The target is a VOC domain-containing protein from Alphaproteobacteria. The site is mostly helical, with some flanking loop, and brings together a stretch near the start of the chain and another much farther along. It offers aromatic rings mixed with histidine, glutamine and threonine side chains that can form hydrogen bonds.

The target sequence: MAEGDKGDIRTDDKVWYENFVENYLPKEQDRIGPGSAPKPEALIHVSIGTDENFEKMVDFYVKFFNCTVTNYRDKRAEGKDGGRACFLSFDDFDHRFALLERRGGKRATGRAGIAHAAFRYRSLKDLVALFRQAKAWGIPLAHSINHGQSTSFYYHDPDGNEIETYIDNFDTPQECTHFKHWFQYRPGLDYDMSAGAFNAENMCKLVDEGYDEKFLRDRDNVIKLKAEGKL

The starting design, a 78-residue minibinder: MSKVSSLAGKMEFEGKEVYYYIYRKGKYIFAPLLIEGEFYNVSLDLEEDSIFFFRVPEEDRDFVRRVFEEVLRRYLEA

Folding the sequences together gives this model.
Amino acid sequence: MAEGDKGDIRTDDKVWYENFVENYLPKEQDRIGPGSAPKPEALIHVSIGTDENFEKMVDFYVKFFNCTVTNYRDKRAEGKDGGRACFLSFDDFDHRFALLERRGGKRATGRAGIAHAAFRYRSLKDLVALFRQAKAWGIPLAHSINHGQSTSFYYHDPDGNEIETYIDNFDTPQECTHFKHWFQYRPGLDYDMSAGAFNAENMCKLVDEGYDEKFLRDRDNVIKLKAEGKL
Amino acid sequence: MSKVSSLAGKMEFEGKEVYYYIYRKGKYIFAPLLIEGEFYNVSLDLEEDSIFFFRVPEEDRDFVRRVFEEVLRRYLEA
């Protein structure tokens, strides 16, 4: 049975070779320069500047991510220049977020900058539970989509920063990488990425009805369920 | 291990034309392969010393393994 073969597939060796091996990867001369640097061990925390929404931002990050406030400072209460800072964590690290009040600062209106931050959850049940609780708090979903290697629900914080909550659709990073090759780099494949978009309320219903999570994480099943009017 | 992060190329293997890309990511070496128009997707887990076939038909795996092993040899010697 041919699994995962859902788009137009071209077997033209020249197109594959040009699009994947010769044209997709940056050439050596487009890099900063020769040499190498050590790899970081991890991405540890984000620091977010905010102004008029400082209290709303603290409330959002505490509730949405179920964080503990690990440190708080108010420089003006200490007789110094500056604003407030709130440090938050949802695990055993010192902080995962630092919310920094920057009086008079405004979010840039352009599309440049960090597009979003992504947070992994353990299961689709967790993503659905968060979606329901966020809705009850009046935090609207921006959109939800099966990317193939991952299933994601997107939101915005009070300042409009994009937040991705997601799960891996496969049990290993190896499989996720393989799916990306299969899905995104096959010759002649003009794959409609938006086909994986789904209605979050319908996903909630399927989870409640006891559909297997592995079944619901499979992008082919998502597309089929959408065509049947069930997702 | 290999001196390069990735290697791309083409070769003839057992009478078939093969286009390949091969690279290391963490404990894995991945190789997307195009063999006479058919796409194949394999990797080596360096910790388990095992080859993983992603959606490769069972009947093709022996041949694809041999292709991967030659591509891997080129990568490691590059």

Every structure and outcome here is computed rather than measured, so the effects on binding are best read as plausible estimates.

The binder meets the target with the face of a β-sheet. Its first two strands reach the target's Tyr17, Phe20 and Val21, while its second to fifth strands lie against the region from Phe170 to Pro187. Each variant is built from the best design so far and compared with it, beginning with the starting design.

The first variant combines Asp45Glu, in the binder's fourth strand, with Arg55His, in the loop after the fifth. Asp45 has no lasting contact with the target, while Arg55 lies against the target's Phe179 and Trp182. The modelled interface deteriorates sharply, and the pair is dropped. The binder can no longer be placed with confidence. Histidine may be too short to reach across those rings as arginine does, although Asp45Glu could share the blame.

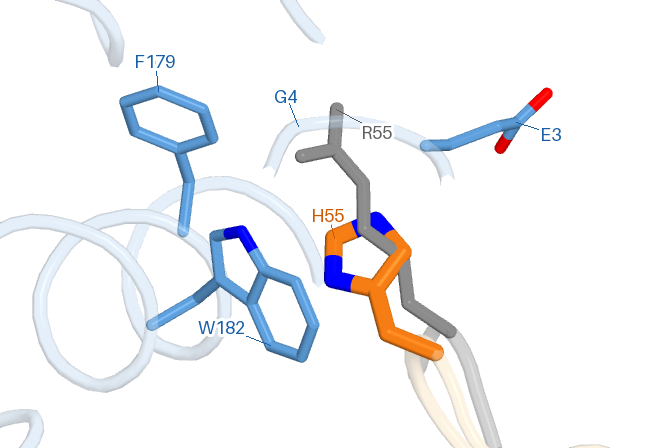
Arg55His laid onto the earlier pose near the target's Phe179 and Trp182, with the old side chain in gray, the new one in orange and target residues in blue. Each close-up shows one of several predicted models, with close polar atoms joined by dashes; the text follows the consensus of the predictions, so the two can differ.

Glu36Lys reverses the charge of a binder loop residue that makes no regular contact with the target. The replacement is predicted to be tolerated, with no real gain, and is not kept. The pose shifts, and the lysine just grazes the target's Asp13. Opposite charges attract, but such a glancing encounter is probably worth little.

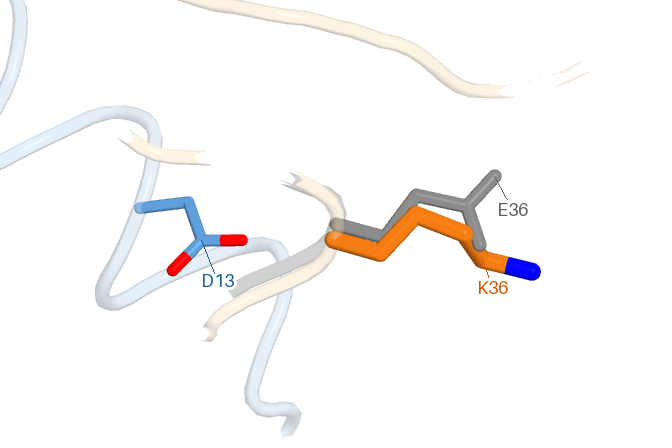
Glu36Lys beside the target's Asp13.

Ser43Ala removes a hydroxyl from the binder's fourth strand, where the serine hydrogen-bonds to the target's Gln174 and His178 and rests against that histidine. Predicted affinity is much lower, so serine stays. No reliable pose emerges. Because alanine differs only by the missing oxygen, the result suggests that these hydrogen bonds help seat the sheet on the target's helix.

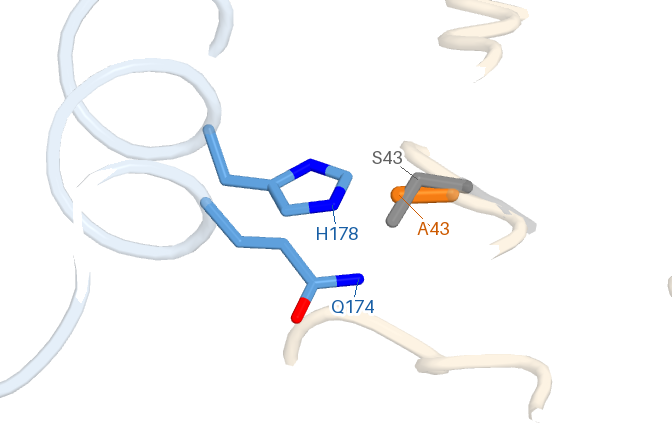
Ser43Ala laid onto the earlier pose, with the target's Gln174 and His178.

On the same strand, Asn41Gln lengthens an amide side chain by one carbon. The binder's Asn41 nestles against the target's His178 and His181, hydrogen-bonding to both side chains and to the backbone of His178. The modelled interaction is about as strong as before, and the replacement is set aside. Glutamine keeps the bonds to the His178 backbone and to His181 and reaches Trp182, but it gives up the bond to the His178 side chain, and the binder's Phe39 loses touch with His181. The gains and losses seem to cancel.

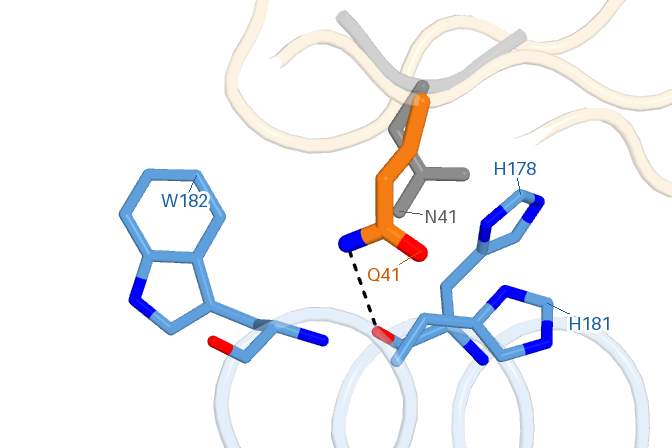
Asn41Gln with the target's His178, His181 and Trp182.

Glu36Ile puts a branched, hydrophobic side chain in place of the loop glutamate, which has no settled partner on the target. Predicted affinity is essentially unchanged, and glutamate is retained. Isoleucine finds no partner either, although the binder's Phe39 now touches the target's Pro187. With acidic, basic and hydrophobic residues all faring alike, this side chain appears to matter little.

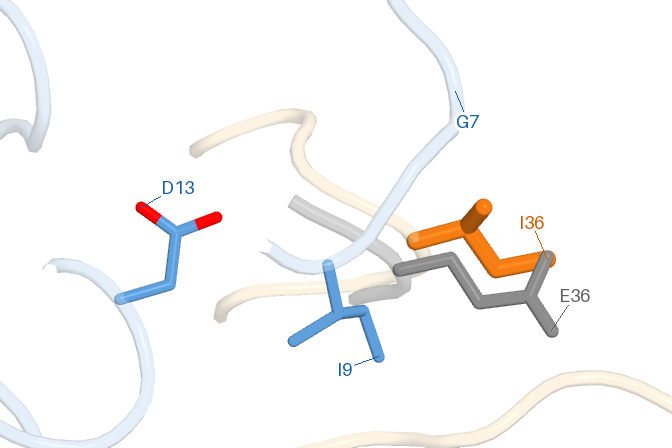
Glu36Ile near the target's Gly7, Ile9 and Asp13.

In the binder's fifth strand, Phe52Arg exchanges a ring that lies against the target's Gln174 and His178 for a flexible, charged chain. This is predicted to be damaging and is not carried forward. The binder's position becomes uncertain. A flat, nonpolar ring can cover the faces of polar side chains, and arginine probably makes a poorer cover while also resisting burial.

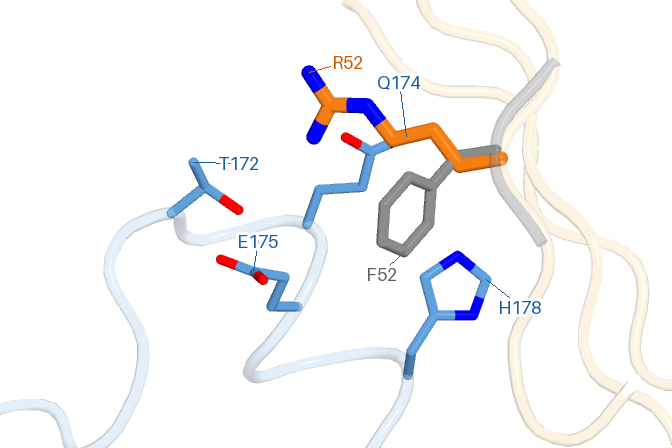
Phe52Arg laid onto the earlier pose, with the target's Gln174, Glu175 and His178.

Asn41Trp brings the largest side chain to the spot where the binder's asparagine hydrogen-bonds to the target's His178 and His181. The modelled interaction gets weaker, and the variant is discarded. It has no dependable pose. Since glutamine is accommodated here, the likely trouble is that a rigid indole is too bulky and cannot reproduce the amide's hydrogen bonds.

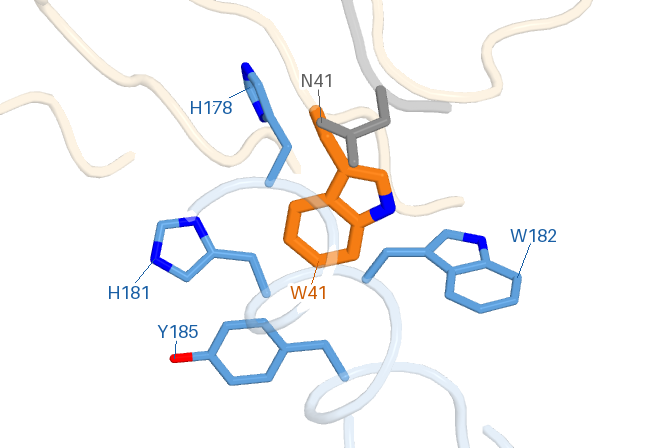
Asn41Trp among the target's His178, His181, Trp182 and Tyr185.

Phe54Asn places a small polar residue in the binder's fifth strand, where phenylalanine sits among the target's Phe170, His178, Phe179 and Trp182. The modelled interface deteriorates badly, so phenylalanine remains. The prediction cannot settle on a bound arrangement. This patch is lined with rings, and asparagine presumably leaves it underfilled while bringing in an amide that would rather be in water.

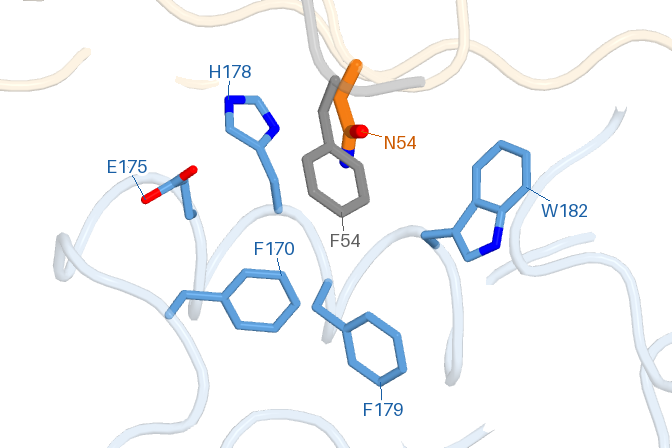
Phe54Asn laid onto the earlier pose, with the target's Phe170, His178, Phe179 and Trp182.

Leu34Ile moves the branch point of a side chain in the binder's third strand, where leucine touches the target's Asp13 and Pro187. The change is predicted to be tolerated but brings no advantage, and leucine stays. In a shifted pose, isoleucine keeps Pro187 and trades Asp13 for Tyr17, while the binder's Phe39 also reaches Pro187. This part of the site seems to accept either hydrophobic shape.

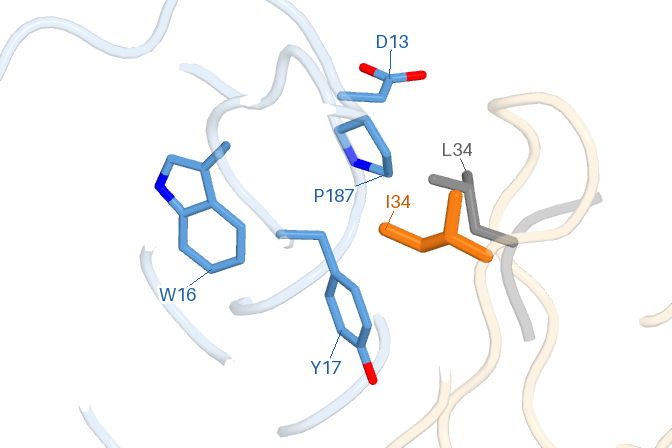
Leu34Ile with the target's Asp13, Trp16, Tyr17 and Pro187.

Phe30Lys and Ser43Leu are tried together on neighboring binder strands. Phe30 lies along the target's Gln174, Thr177, His178 and His181, and Ser43 hydrogen-bonds to Gln174 and His178. Predicted affinity is far lower, and neither is adopted. The model finds no convincing placement. Losing the serine hydroxyl could be enough, given the alanine result, so the cost of exchanging the broad ring for lysine cannot be read separately.

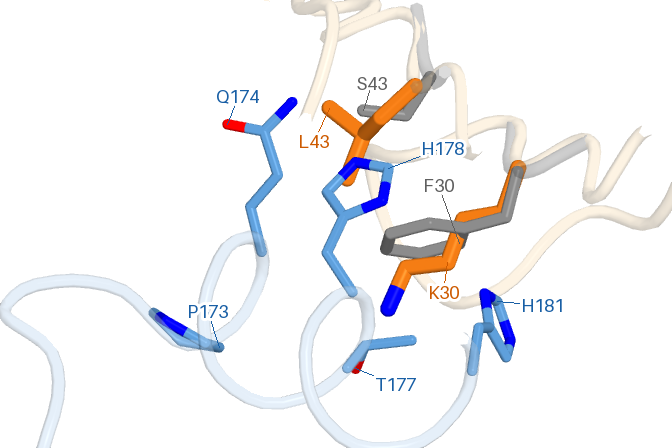
Phe30Lys and Ser43Leu laid onto the earlier pose, with the target's Gln174, Thr177, His178 and His181.

The next variant pairs Gly37Ala with Arg55His, both in binder loops. Gly37 has no persistent target contact, whereas Arg55 leans on the target's Phe179 and Trp182. The combination is predicted to be very damaging and is left behind. How it would sit on the target is unclear. Arg55His has now fared poorly with two different companions, which makes it the natural suspect. It is never tested alone, however, and replacing a loop glycine can itself strain the backbone.

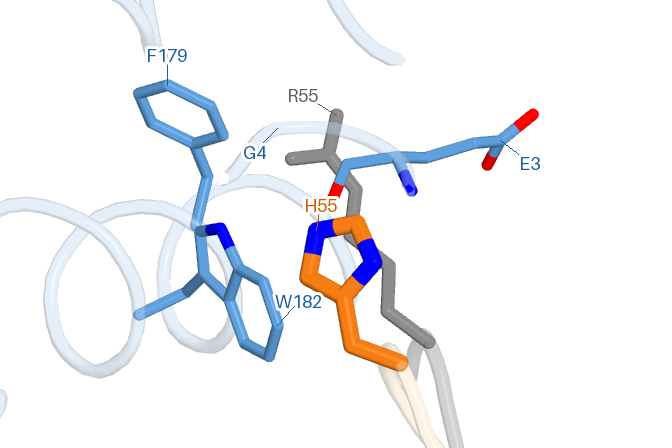
Arg55His laid onto the earlier pose, near the target's Glu3, Gly4, Phe179 and Trp182.

Lys25Gln removes a positive charge from the binder's second strand, where lysine both hydrogen-bonds to the target's Thr177 and presses against it. The modelled interaction gets much stronger, and this becomes the best design so far. Glutamine keeps the hydrogen bond but not the packing, so the contacts do not explain the size of the gain. One possibility is that a neutral amide is easier to bring against the target than a charge that must shed water.

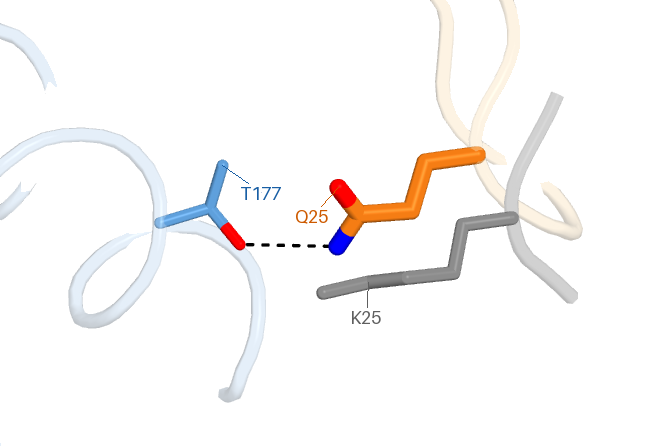
Lys25Gln beside the target's Thr177.

With Gln25 in place, Phe30Leu and Phe54Lys remove two aromatic rings from the binder. Phe30 covers the target's helix from Gln174 to His181, and Phe54 occupies the patch around Phe179 and Trp182. Predicted affinity falls steeply, and both phenylalanines are retained. There is no trustworthy pose. A charged lysine probably suits the ring-lined patch no better than asparagine does, but the smaller leucine at position 30 may contribute too.

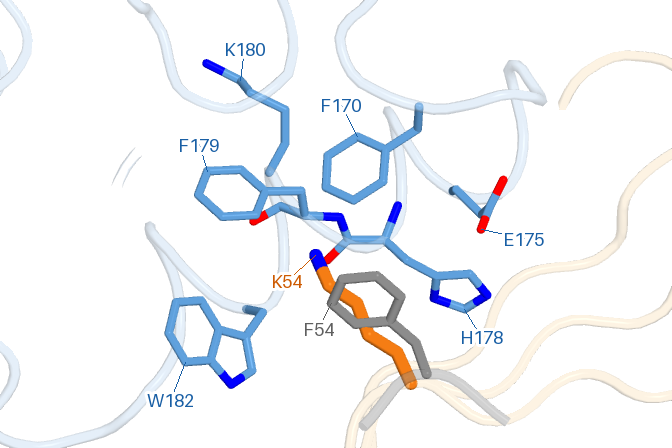
Phe54Lys laid onto the earlier pose, with the target's Phe170, His178, Phe179 and Trp182.

Leu44Pro alters a residue in the binder's fourth strand that does not ordinarily touch the target. The modelled interface deteriorates, so leucine is kept. Proline only brushes the target's Gln174, and the binder's Asn41 picks up packing against His181, neither of which accounts for a loss. Proline lacks a backbone NH and fits poorly in a sheet, so it may distort the strand right beside Ser43.

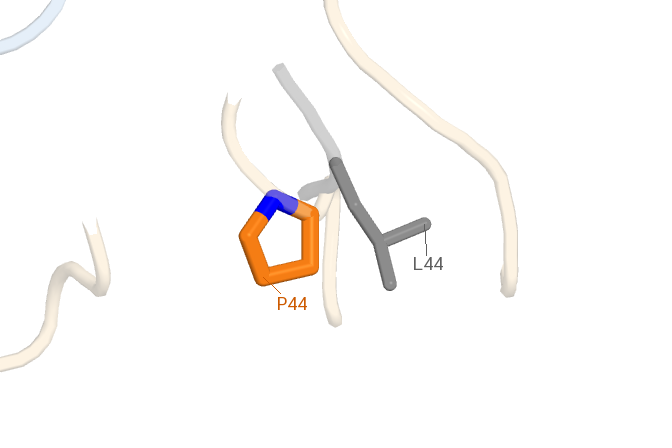
Leu44Pro, with no target residue close enough to be drawn.

Met11Ile, Pro32Ile and Asn41Ser arrive together in the binder's first, third and fourth strands. Met11 has no stable contact with the target, Pro32 rests on its Phe20 and His181, and Asn41 hydrogen-bonds to its His178 and His181. The set is predicted to be advantageous, and all three replacements join the best design so far. Ile11 stays clear of the target, Ile32 packs against His181 and Tyr185, and Ser41 bonds to both histidines, though no longer to the His178 backbone. Elsewhere, the binder's Phe39 gains the target's Pro187 and Phe54 loses Phe170. Isoleucine suits a strand better than proline, and serine supplies polar contacts in little space, but no single replacement can be given the credit.

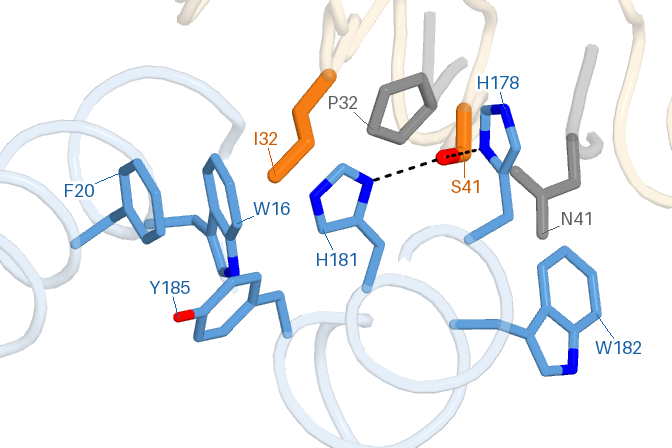
Pro32Ile and Asn41Ser with the target's Phe20, His178, His181 and Tyr185.

Met1Leu changes the binder's first residue and Glu17Thr a position in its second strand, and neither original residue is in steady contact with the target. Predicted affinity is higher, so both are carried forward. The new side chains make no lasting contact either, and the interface offers no explanation. Threonine favors β-strands and might steady the sheet, but its effect cannot be separated from that of Leu1.

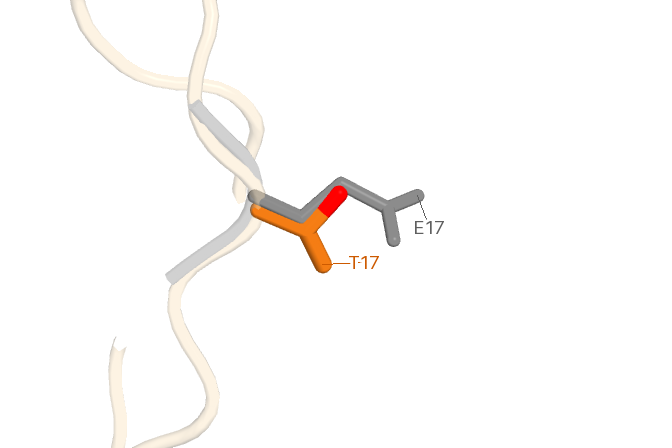
Glu17Thr, with no target residue near enough to appear.

Leu34Thr and Phe39Tyr each introduce a hydroxyl, in the binder's third and fourth strands. By now Leu34 touches the target's Asp13 and Trp16, while Phe39 is surrounded by its Trp16, His181, Trp182, Tyr185, Arg186 and Pro187. The modelled interaction gets far weaker, and the pair is not kept. The binder has no well-defined placement. Tyrosine's hydroxyl may lack room or a partner in so enclosed a spot, and threonine offers less nonpolar surface than leucine or isoleucine. Either could be responsible.

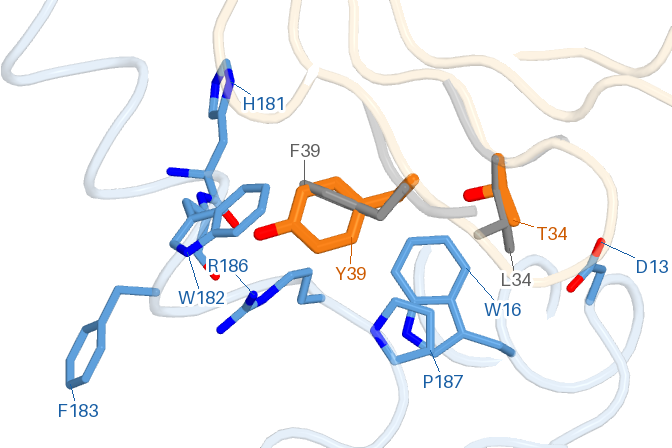
Leu34Thr and Phe39Tyr laid onto the earlier pose, with the target's Asp13, Trp16, His181, Trp182, Arg186 and Pro187.

Tyr28Lys and Phe52Tyr change two binder residues that meet the target's Gln174, from the third and fifth strands. Phe52 also lies against the target's Glu175 and His178. The modelled interface deteriorates greatly, and neither replacement is taken up. Lys28 still touches Gln174, but Tyr52 retains only His178, and the binder's Gln25 loses its hydrogen bond to the target's Thr177. The grip on this end of the helix seems to loosen, whether through the lost ring, the added hydroxyl or both.

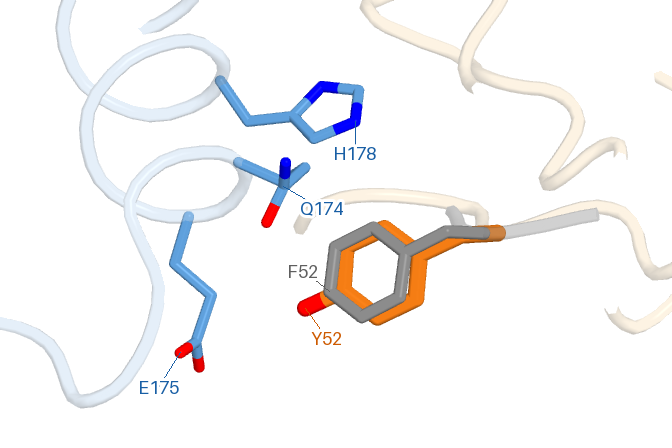
Phe52Tyr with the target's Gln174, Glu175 and His178.

The best design overall carries Met1Leu, Met11Ile, Glu17Thr, Lys25Gln, Pro32Ile and Asn41Ser. Its interface is modelled with confidence, and its predicted affinity is much higher than that of the starting design.

Its sequence: LSKVSSLAGKIEFEGKTVYYYIYRQGKYIFAILLIEGEFYSVSLDLEEDSIFFFRVPEEDRDFVRRVFEEVLRRYLEA

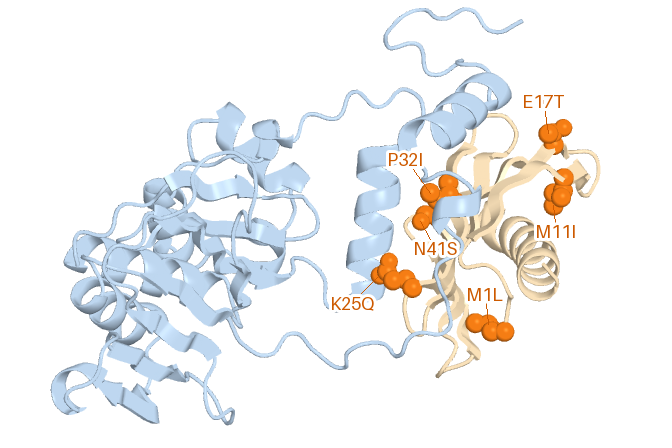
The whole final complex, with the target in pale blue, the binder in pale orange and the side chains that differ from the start as orange spheres.

For this target, the predictions favor a sheet that covers the helix around Gln174 to Trp182 with rings and neutral polar groups. On the binder, they favor a hydroxyl at position 43 for the target's Gln174 and His178, a modest hydrogen-bonding side chain at 41 for His178 and His181, and glutamine over lysine at 25 for Thr177. Phenylalanine is preferred at 54, against the target's Phe179 and Trp182, and at 52, against Gln174 and His178. The binder's Tyr28, Phe30, Phe39 and Arg55 also look worth keeping, though the evidence comes only from paired replacements. Leucine or isoleucine serves at 34, and isoleucine at 32 belongs to a favorable set. In the final model, the binder's Tyr23 also hydrogen-bonds to the target's His181, and its Tyr19 and Tyr21 cover the region around Tyr17 and Phe20, but none of these tyrosines is varied.

The predictions argue against polar or charged substitutes for the binder's Phe52 and Phe54, a bulky ring at 41, loss of the hydroxyl at 43 and proline at 44, and they cast suspicion on histidine at 55. They leave the side chain at 36 largely free.